The surface of Portibacter peptidase E that this nanobody covers combines strands, helices and loops, with charged side chains lying among aromatic and aliphatic ones. All structures and outcomes described here come from a structural model, and remain plausible predictions that no experiment has checked.

Target sequence: MSHISYNEEHHRIEIQNRIFYDDLEKSLRISLDNEKFDILKPEESNLDYDSLFQDYNNRNFEIAINDSPIELSLLEYEIKDDAIVMYLFKSDVPKINTLKVFSHILFEIFDDQDNVVSVQVNKKRKSKKFSYDSKPLEIEVN

Starting nanobody: QVQLVESGGGLVQAGGSLRLSCAASGSTFIIIRMGWYRQAPGKQRELVAAIGPLGLTNYADSVKGRFTLSRDNAKNTVYLQMNSLKPEDTAVYYCNVQGKGQYWGQGTQVTVSS

Folding the sequences together gives this model.
């Protein structure tokens, strides 16, 4: 599940992406060609987990503001129960006239994956469920 | 099945330019990412550039500022404009498409002579 919010006072867009951590682990084991990759044990790895998670989100979770795509930065992540929650952001965002979102998180490993995205920009709220045949979510903001 | 048609490779002098294109057809699913990888003799295949459905691009550090990737979503076609080519850019360039799975082109040779 993904949640997107716009902080107008600080000109920042903020993202929370929550997925099952064993699913993300499965995807990263494939992309790294490393069946021993353990998402719960960053201290036992020479890999930069922050960079891995940031890159994963930028490959699979796209946002365009005023028809310009943005690159997301990972602020932090945490393990909660059976999930990983990844907190991402983009600073210095211009006034939003249109927002587009396309989420294909875990589509690379599951044929029947559905992604729910909720967006709140100022007083407007929209949600969409993404599947393989989904179009981007679009919001016009005034 | 997805079919990838690559074009635009060839021989060029250092400092010159080439434009690669890759058109995807036959897809029954939305194409999520398109891009180019390259492989020089004796080296592993490496990312050159990729572009997502909303236009977010990422480039290998070695090509930033020289190569420009663009995408025509209506035609499912991606274009790689390669400027200021160097002998180190010599490789087979493979089109890559992500949707339901990964799909690879046959490769096109780019040779940059000094």
């Amino acid at each position: 599940m993904s949640h997107i919010s716009y902080n107008e006072e600080h000109h920042r867009i903020e993202i929370q992406n929550r997925i099952f951590y064993d699913d993300l682990e499965k995807s990263l084991r494939i992309s790294l060609d490393n069946e021993k990759f353990d998402i719960l044990k960053p201290e036992e790895s020479n890999l930069d987990y922050d960079s891995l998670f940031q890159d994963y989100n930028n490959r699979n979770f796209e946002i365009a503001i005023n028809d310009s795509p943005i690159e997301l930065s990972l602020l932090e992540y945490e393990i909660k129960d059976d999930a990983i929650v990844m907190y991402l952001f983009k600073s210095d965002v211009p006034k939003i006239n249109t927002l587009k979102v396309f989420s294909h998180i875990l589509f690379e490993i599951f044929d029947d994956q559905d992604n729910v995205v909720s967006v709140q920009v100022n007083k407007k709220r929209k949600s969409k469920k993404f599947s393989y045949d989904s179009k981007p979510l679009e919001i016009e903001v005034n | 099945q997805v079919q990838l048609v690559e074009s635009g490779g060839g021989l060029v002098q250092a400092g010159g330019s080439l434009r690669l294109s890759c058109a995807a057809s036959g897809s029954t699913f939305i194409i999520i990412r398109m891009g180019w990888y390259r492989q020089a003799p004796g080296k592993q295949r490496e990312l050159v550039a990729a572009i997502g459905p909303l236009g977010l691009t990422n480039y290998a550090d070695s090509v930033k500022g020289r190569f420009t990737l663009s995408r025509d979503n209506a035609k499912n076609t991606v274009y790689l404009q390669m400027n200021s080519l160097k002998p180190e850019d010599t490789a087979v360039y493979y089109c890559n498409v992500q949707g339901k799975g990964q799909y690879w082109g046959q490769g096109t040779q780019v040779t940059v002579s000094s």

Residues are numbered sequentially along each chain, without an antibody numbering scheme. At the start, binder L54 in CDR2 nestles among target residues 62–64, 100–102 and P136, while CDR1 and CDR3 reach neighbouring loops. The starting nanobody is the current lead until a design improves on it.

## Design 1: I32W and L56T

Together, I32W in CDR1 and L56T in CDR2 are predicted to be harmful. In the current lead, I32 touches target H104, and L56 lies against target N58 and P69. The variant cannot be placed reliably, so its contacts are unknown. Tryptophan may be too bulky or threonine too short, and neither edit is kept.

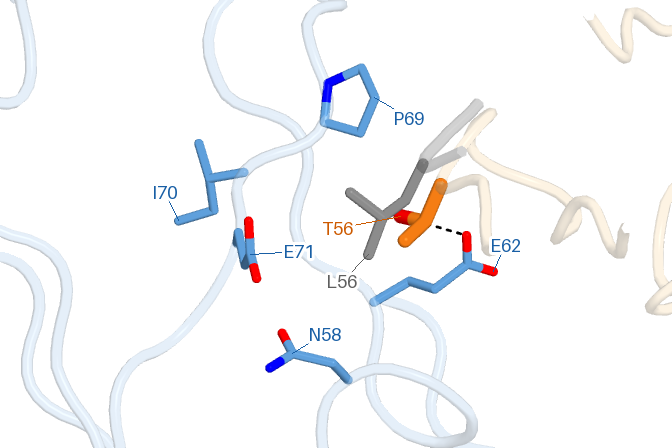
L56T near target N58, E62 and P69, with the old side chain gray, the new one orange and target residues blue. These views use one predicted model apiece and draw its polar contacts as dashes; the text goes by what most predictions agree on, which may be fewer bonds.

## Design 2: I32P and L56Y

With I32P and L56Y, computed binding goes up. Proline preserves the contact with target H104. Tyrosine keeps target N58, trades P69 for E62 and E71, and hydrogen-bonds to E62 through its backbone. Binder F29 gains target Y132 and D133, while I30 loses its contacts. A broad ring with a polar tip plausibly suits this polar patch, though the credit cannot be divided. Both edits enter the current lead.

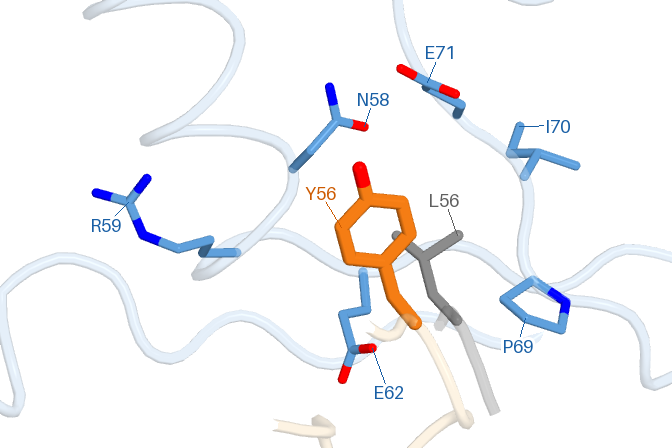
L56Y beside target N58, E62, P69 and E71.

## Design 3: L54V and Y56M

The CDR2 pair L54V and Y56M is predicted to be strongly deleterious. Valine retains the backbone hydrogen bond to target E62 but loses V101 and P136, suggesting that it is too short to fill leucine's place. Methionine gives up target N58 for P69 and I70. Either change could contribute, and both are dropped.

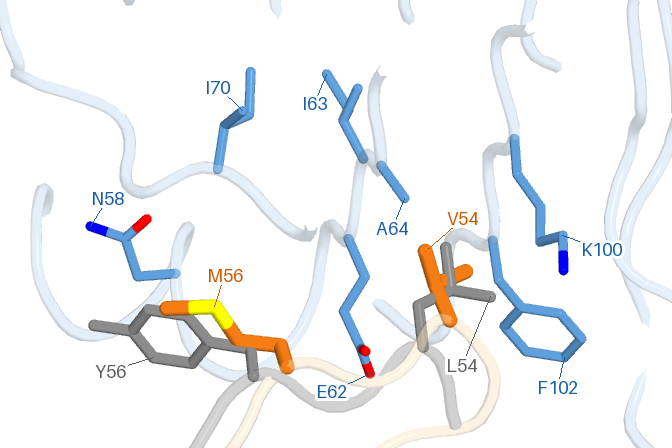
L54V and Y56M among target N58, E62, I63, A64, K100 and F102.

## Design 4: G52R and L54F

Computed binding goes down sharply with G52R and L54F, and the model finds no convincing arrangement for the complex. In the current lead, G52 only grazes target E62, while L54 is closely surrounded. Two larger side chains may overcrowd this part of CDR2.

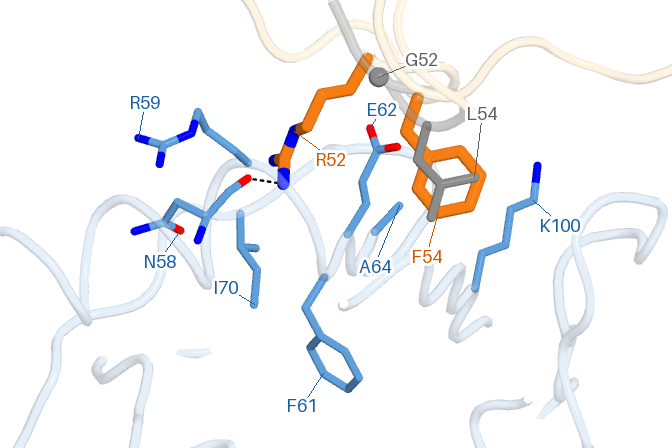
L54F and G52R near target N58, E62, A64 and K100.

## Design 5: Y56F and G101A

Combining Y56F with G101A in CDR3 is predicted to be very harmful, leaving the nanobody's placement uncertain. The earlier contacts offer little explanation: Y56 makes its hydrogen bond through the backbone, which phenylalanine shares, and G101 has no stable partner. The tyrosine hydroxyl or glycine's conformational freedom may nevertheless matter.

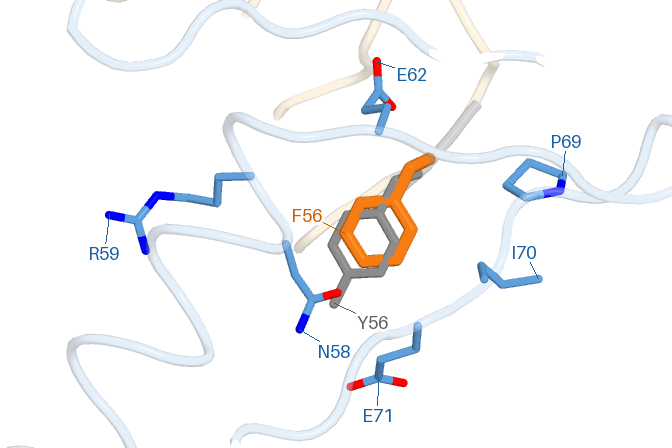
Y56F near target N58, E62 and E71.

## Design 6: R33L and P53A

R33L in CDR1 and P53A in CDR2 are jointly predicted to be beneficial. Leucine gives up arginine's contact with target H104 and its hydrogen bond to the backbone of target R59, but still rests against R59, perhaps more comfortably without a like charge. Alanine stays on target F102 and adds a backbone hydrogen bond to E62, which proline, lacking an amide hydrogen, cannot donate.

Binder Y56 loses its own bond to E62, while framework residues Q44 and R45 gain bonds to the target backbone at D33 and I30. This design becomes the current lead.

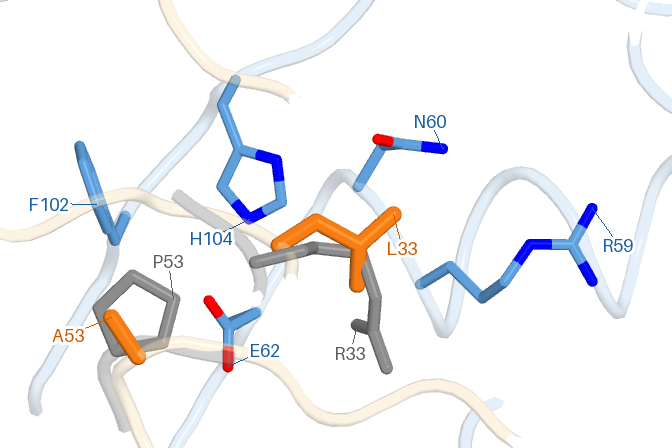
R33L and P53A beside target R59, E62, F102 and H104.

## Design 7: Y56R and G101H

Y56R with G101H is predicted to be deleterious. Arginine keeps target N58 and forms a salt bridge with E71. However, G101 in the current lead makes a backbone-to-backbone hydrogen bond with target F107, and histidine loses it, merely brushing D111. The framework bonds from Q44 and R45 also disappear. These losses seem to outweigh the new charge pair.

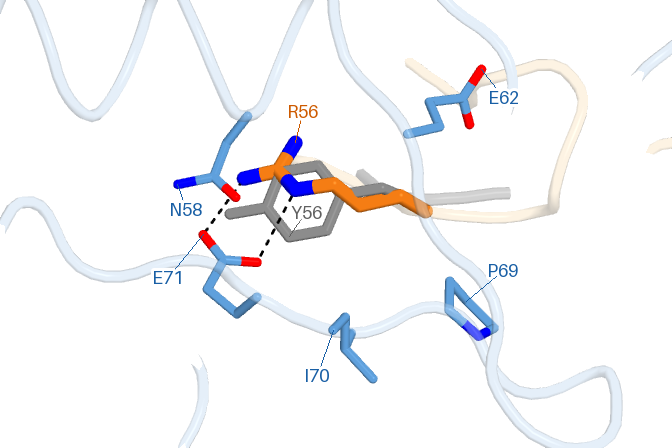
Y56R near target N58, E62 and E71.

## Design 8: G52N and Y56L

After G52N and Y56L, computed binding goes down steeply. Asparagine meets target E62 and hydrogen-bonds to the backbone of target N58, while leucine adds P69 and I70 to tyrosine's partners. Elsewhere, binder L54 loses target F102 and the framework contacts rearrange. The local gains leave the size of the drop unexplained, although a side chain at 52 might strain CDR2.

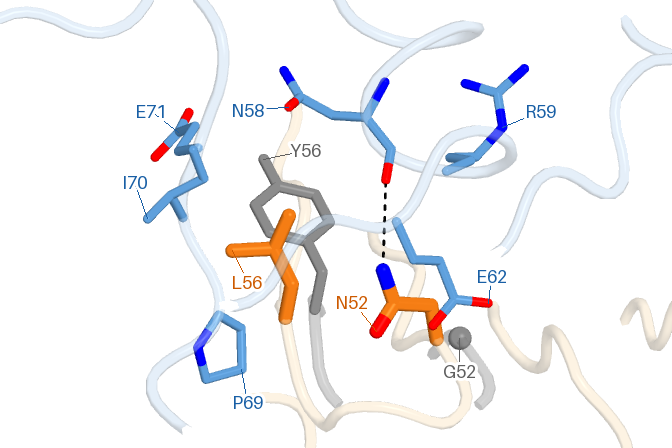
Y56L and G52N near target N58, E62, P69, I70 and E71.

## Design 9: K100Y and G101W

The CDR3 edits K100Y and G101W are predicted to be highly deleterious, and no dependable complex emerges. In the current lead, binder K100 lies against target D111 and Y132, and G101 bonds to the F107 backbone. Two large rings may obstruct that close approach, and the positive charge near D111 is removed as well.

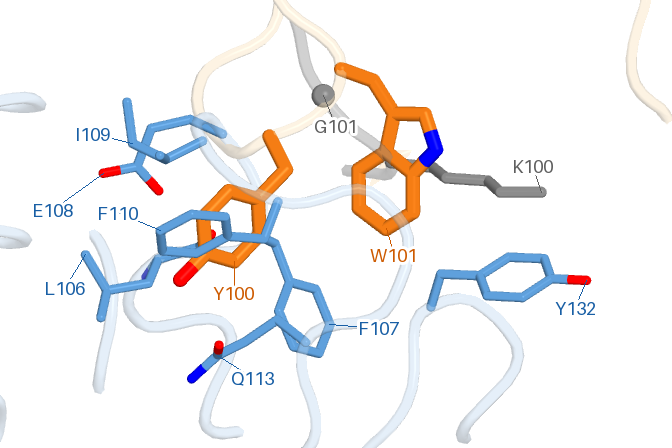
K100Y and G101W laid onto the earlier design's pose, near target F107, E108 and Y132.

## Design 10: G55L and K100F

G55L in CDR2 together with K100F is predicted to be harmful. Leucine, like glycine, only skims target E62 and P69. Phenylalanine keeps target D111 and Y132 and adds F107 and S131, but binder R45 loses its bond to target I30, and Q102 leaves target E108. Wider contact may be poor compensation for lysine's charge, although G55L could also be responsible.

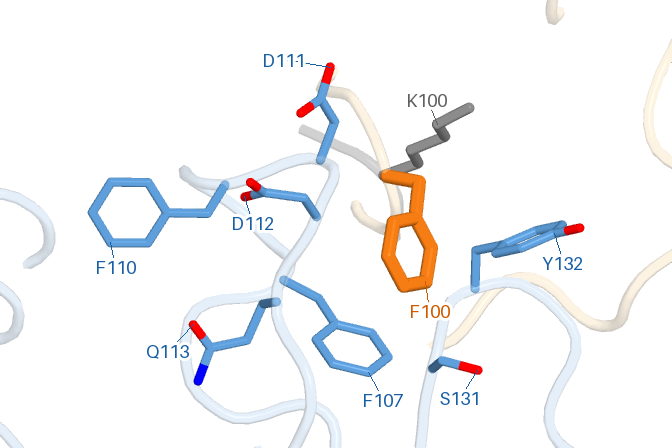
K100F among target F107, D111, S131 and Y132.

## Design 11: I30K and P32I

In CDR1, I30K and P32I are predicted to be helpful. Isoleucine, the starting residue at 32, keeps proline's contacts with target F102 and H104 and extends to F107, plausibly fitting these rings better. Lysine only grazes target Y132, where I30 had no lasting contact, so its role is unclear. In the framework, Y37 gains a hydrogen bond to target R59, and Q44 switches from target D33 to N34. The current lead takes both edits.

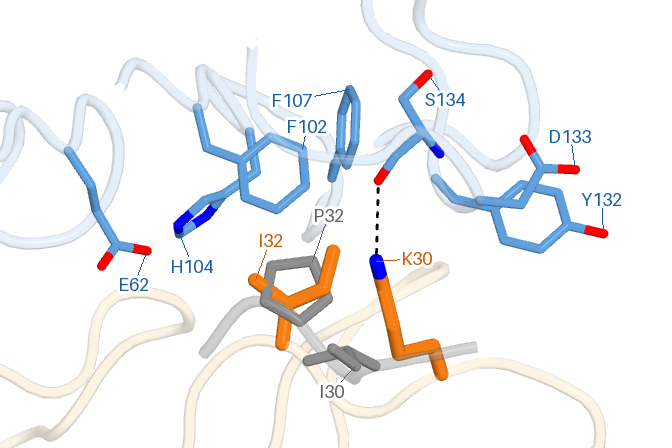
P32I and I30K near target F102, H104, F107 and Y132.

## Design 12: I32S and G52N

Computed binding goes down with I32S and G52N. Serine retains only target H104, apparently being too small and polar to engage F102 and F107. Asparagine presses against target E62, while binder L54 loses target I63, again hinting that a side chain at 52 disturbs its neighbours.

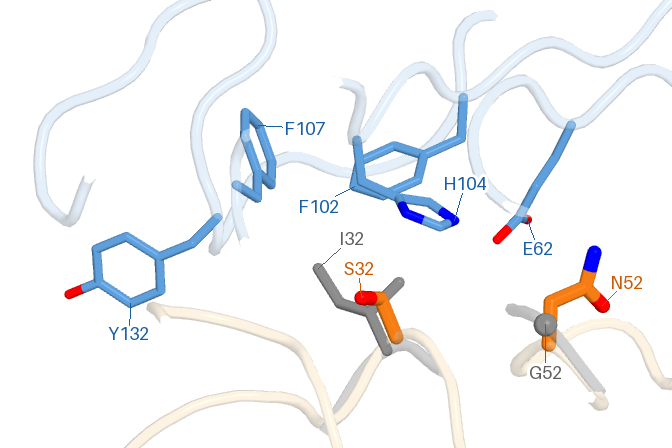
I32S and G52N near target E62, F102, H104 and F107.

## Design 13: G52R and Q102D

G52R, paired with Q102D in CDR3, is predicted to be severely harmful. Arginine forms a salt bridge with target E62 and a hydrogen bond to the backbone of target N58. Yet binder R45 loses its bonds to target I30 and S31, and binder L47 leaves target R59. Aspartate stays against target E108, where like charges may repel. Neither edit is kept.

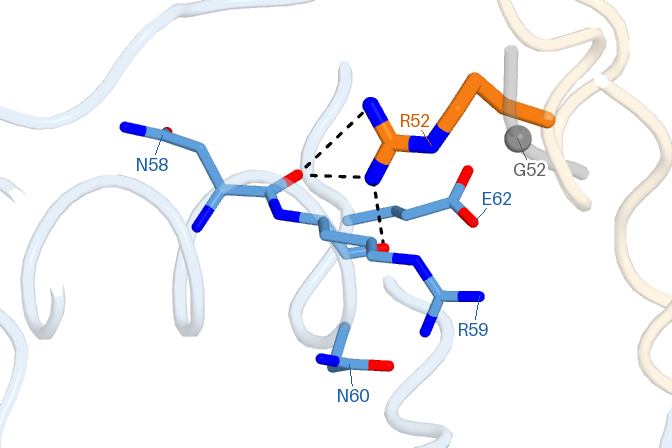
G52R beside target N58, R59 and E62.

## Design 14: K100M and G101V

With K100M and G101V, computed binding goes down a long way, and the nanobody shifts on the target. Methionine leaves target D111 and Y132 for the patch around E62, I63 and P136 that binder L54 occupies in the current lead. Valine loses glycine's bond to target F107, and binder F29 loses target Y132. The original CDR3 pair probably helps hold the nanobody in register.

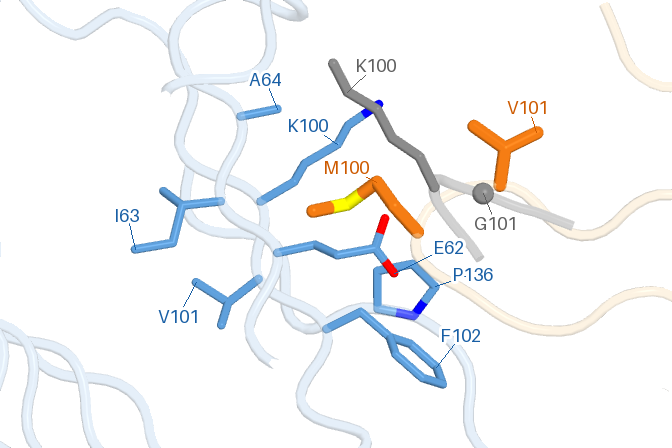
K100M and G101V near target E62, I63 and P136, with the old binder laid onto the new pose.

## Design 15: A53P and Q98R

A53P, with Q98R in CDR3, is predicted to be markedly deleterious. Proline still touches target F102 but forfeits the backbone bond to E62. Arginine gains a salt bridge with target E108 and a hydrogen bond to N60, at the price of approaching the positive R59. Binder F29 and I32 also lose target Y132 and F102, respectively. The lost bond and the repulsion may both contribute, and the current lead stands.

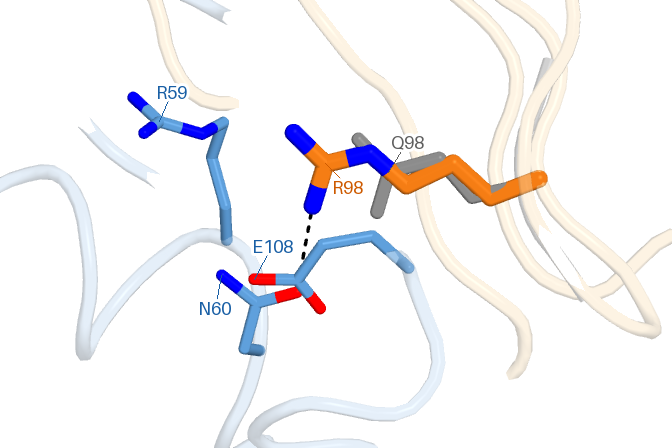
Q98R near target R59, N60 and E108.

## What the target favors

Design 11 is the best overall, carrying I30K, R33L, P53A and L56Y. Its computed binding is far better than that of the starting nanobody, and its interface is modelled with confidence.

Final nanobody: QVQLVESGGGLVQAGGSLRLSCAASGSTFKIILMGWYRQAPGKQRELVAAIGALGYTNYADSVKGRFTLSRDNAKNTVYLQMNSLKPEDTAVYYCNVQGKGQYWGQGTQVTVSS

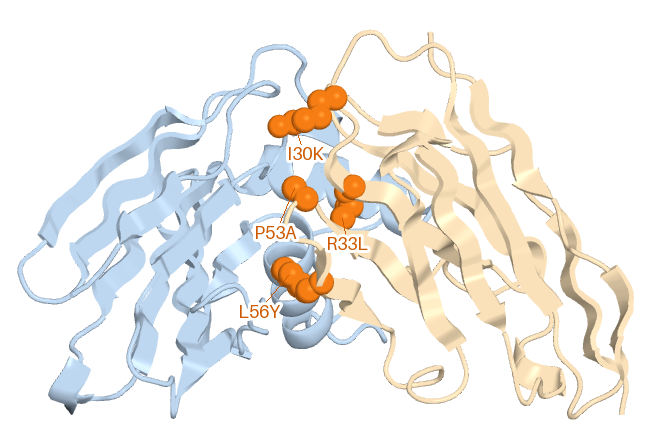
The final complex, with the target pale blue, the binder pale orange and side chains that differ from the start as orange spheres.

Because the edits came in pairs, preferences at single positions are inferences. In CDR2, the predictions favor alanine at 53 and leucine at 54, both bonding to target E62 through their backbones, with leucine reaching target I63, K100 and P136. Tyrosine is favored at 56, against target N58 and P69. In CDR1, they favor isoleucine at 32 against the rings of target F102, H104 and F107, and uncharged leucine at 33 beside target R59, with binder F29 resting on target Y132.

In CDR3, they favor lysine at 100 near target D111 and Y132, glycine at 101 against the F107 backbone, and neutral glutamines at 98 and 102 beside target E108. The framework completes the interface: binder Y37, Q44, R45 and W104 cover target residues 30–34, while Y37 and L47 meet target R59.

The predictions weigh against side chains at binder positions 52 and 101, proline at 53, a smaller or bulkier residue at 54, and positive charge near target R59. Every design that gains a salt bridge at an edited position also loses contacts elsewhere and fares worse, so the predictions favor preserving the backbone hydrogen bonds and overall fit over adding a charge pair.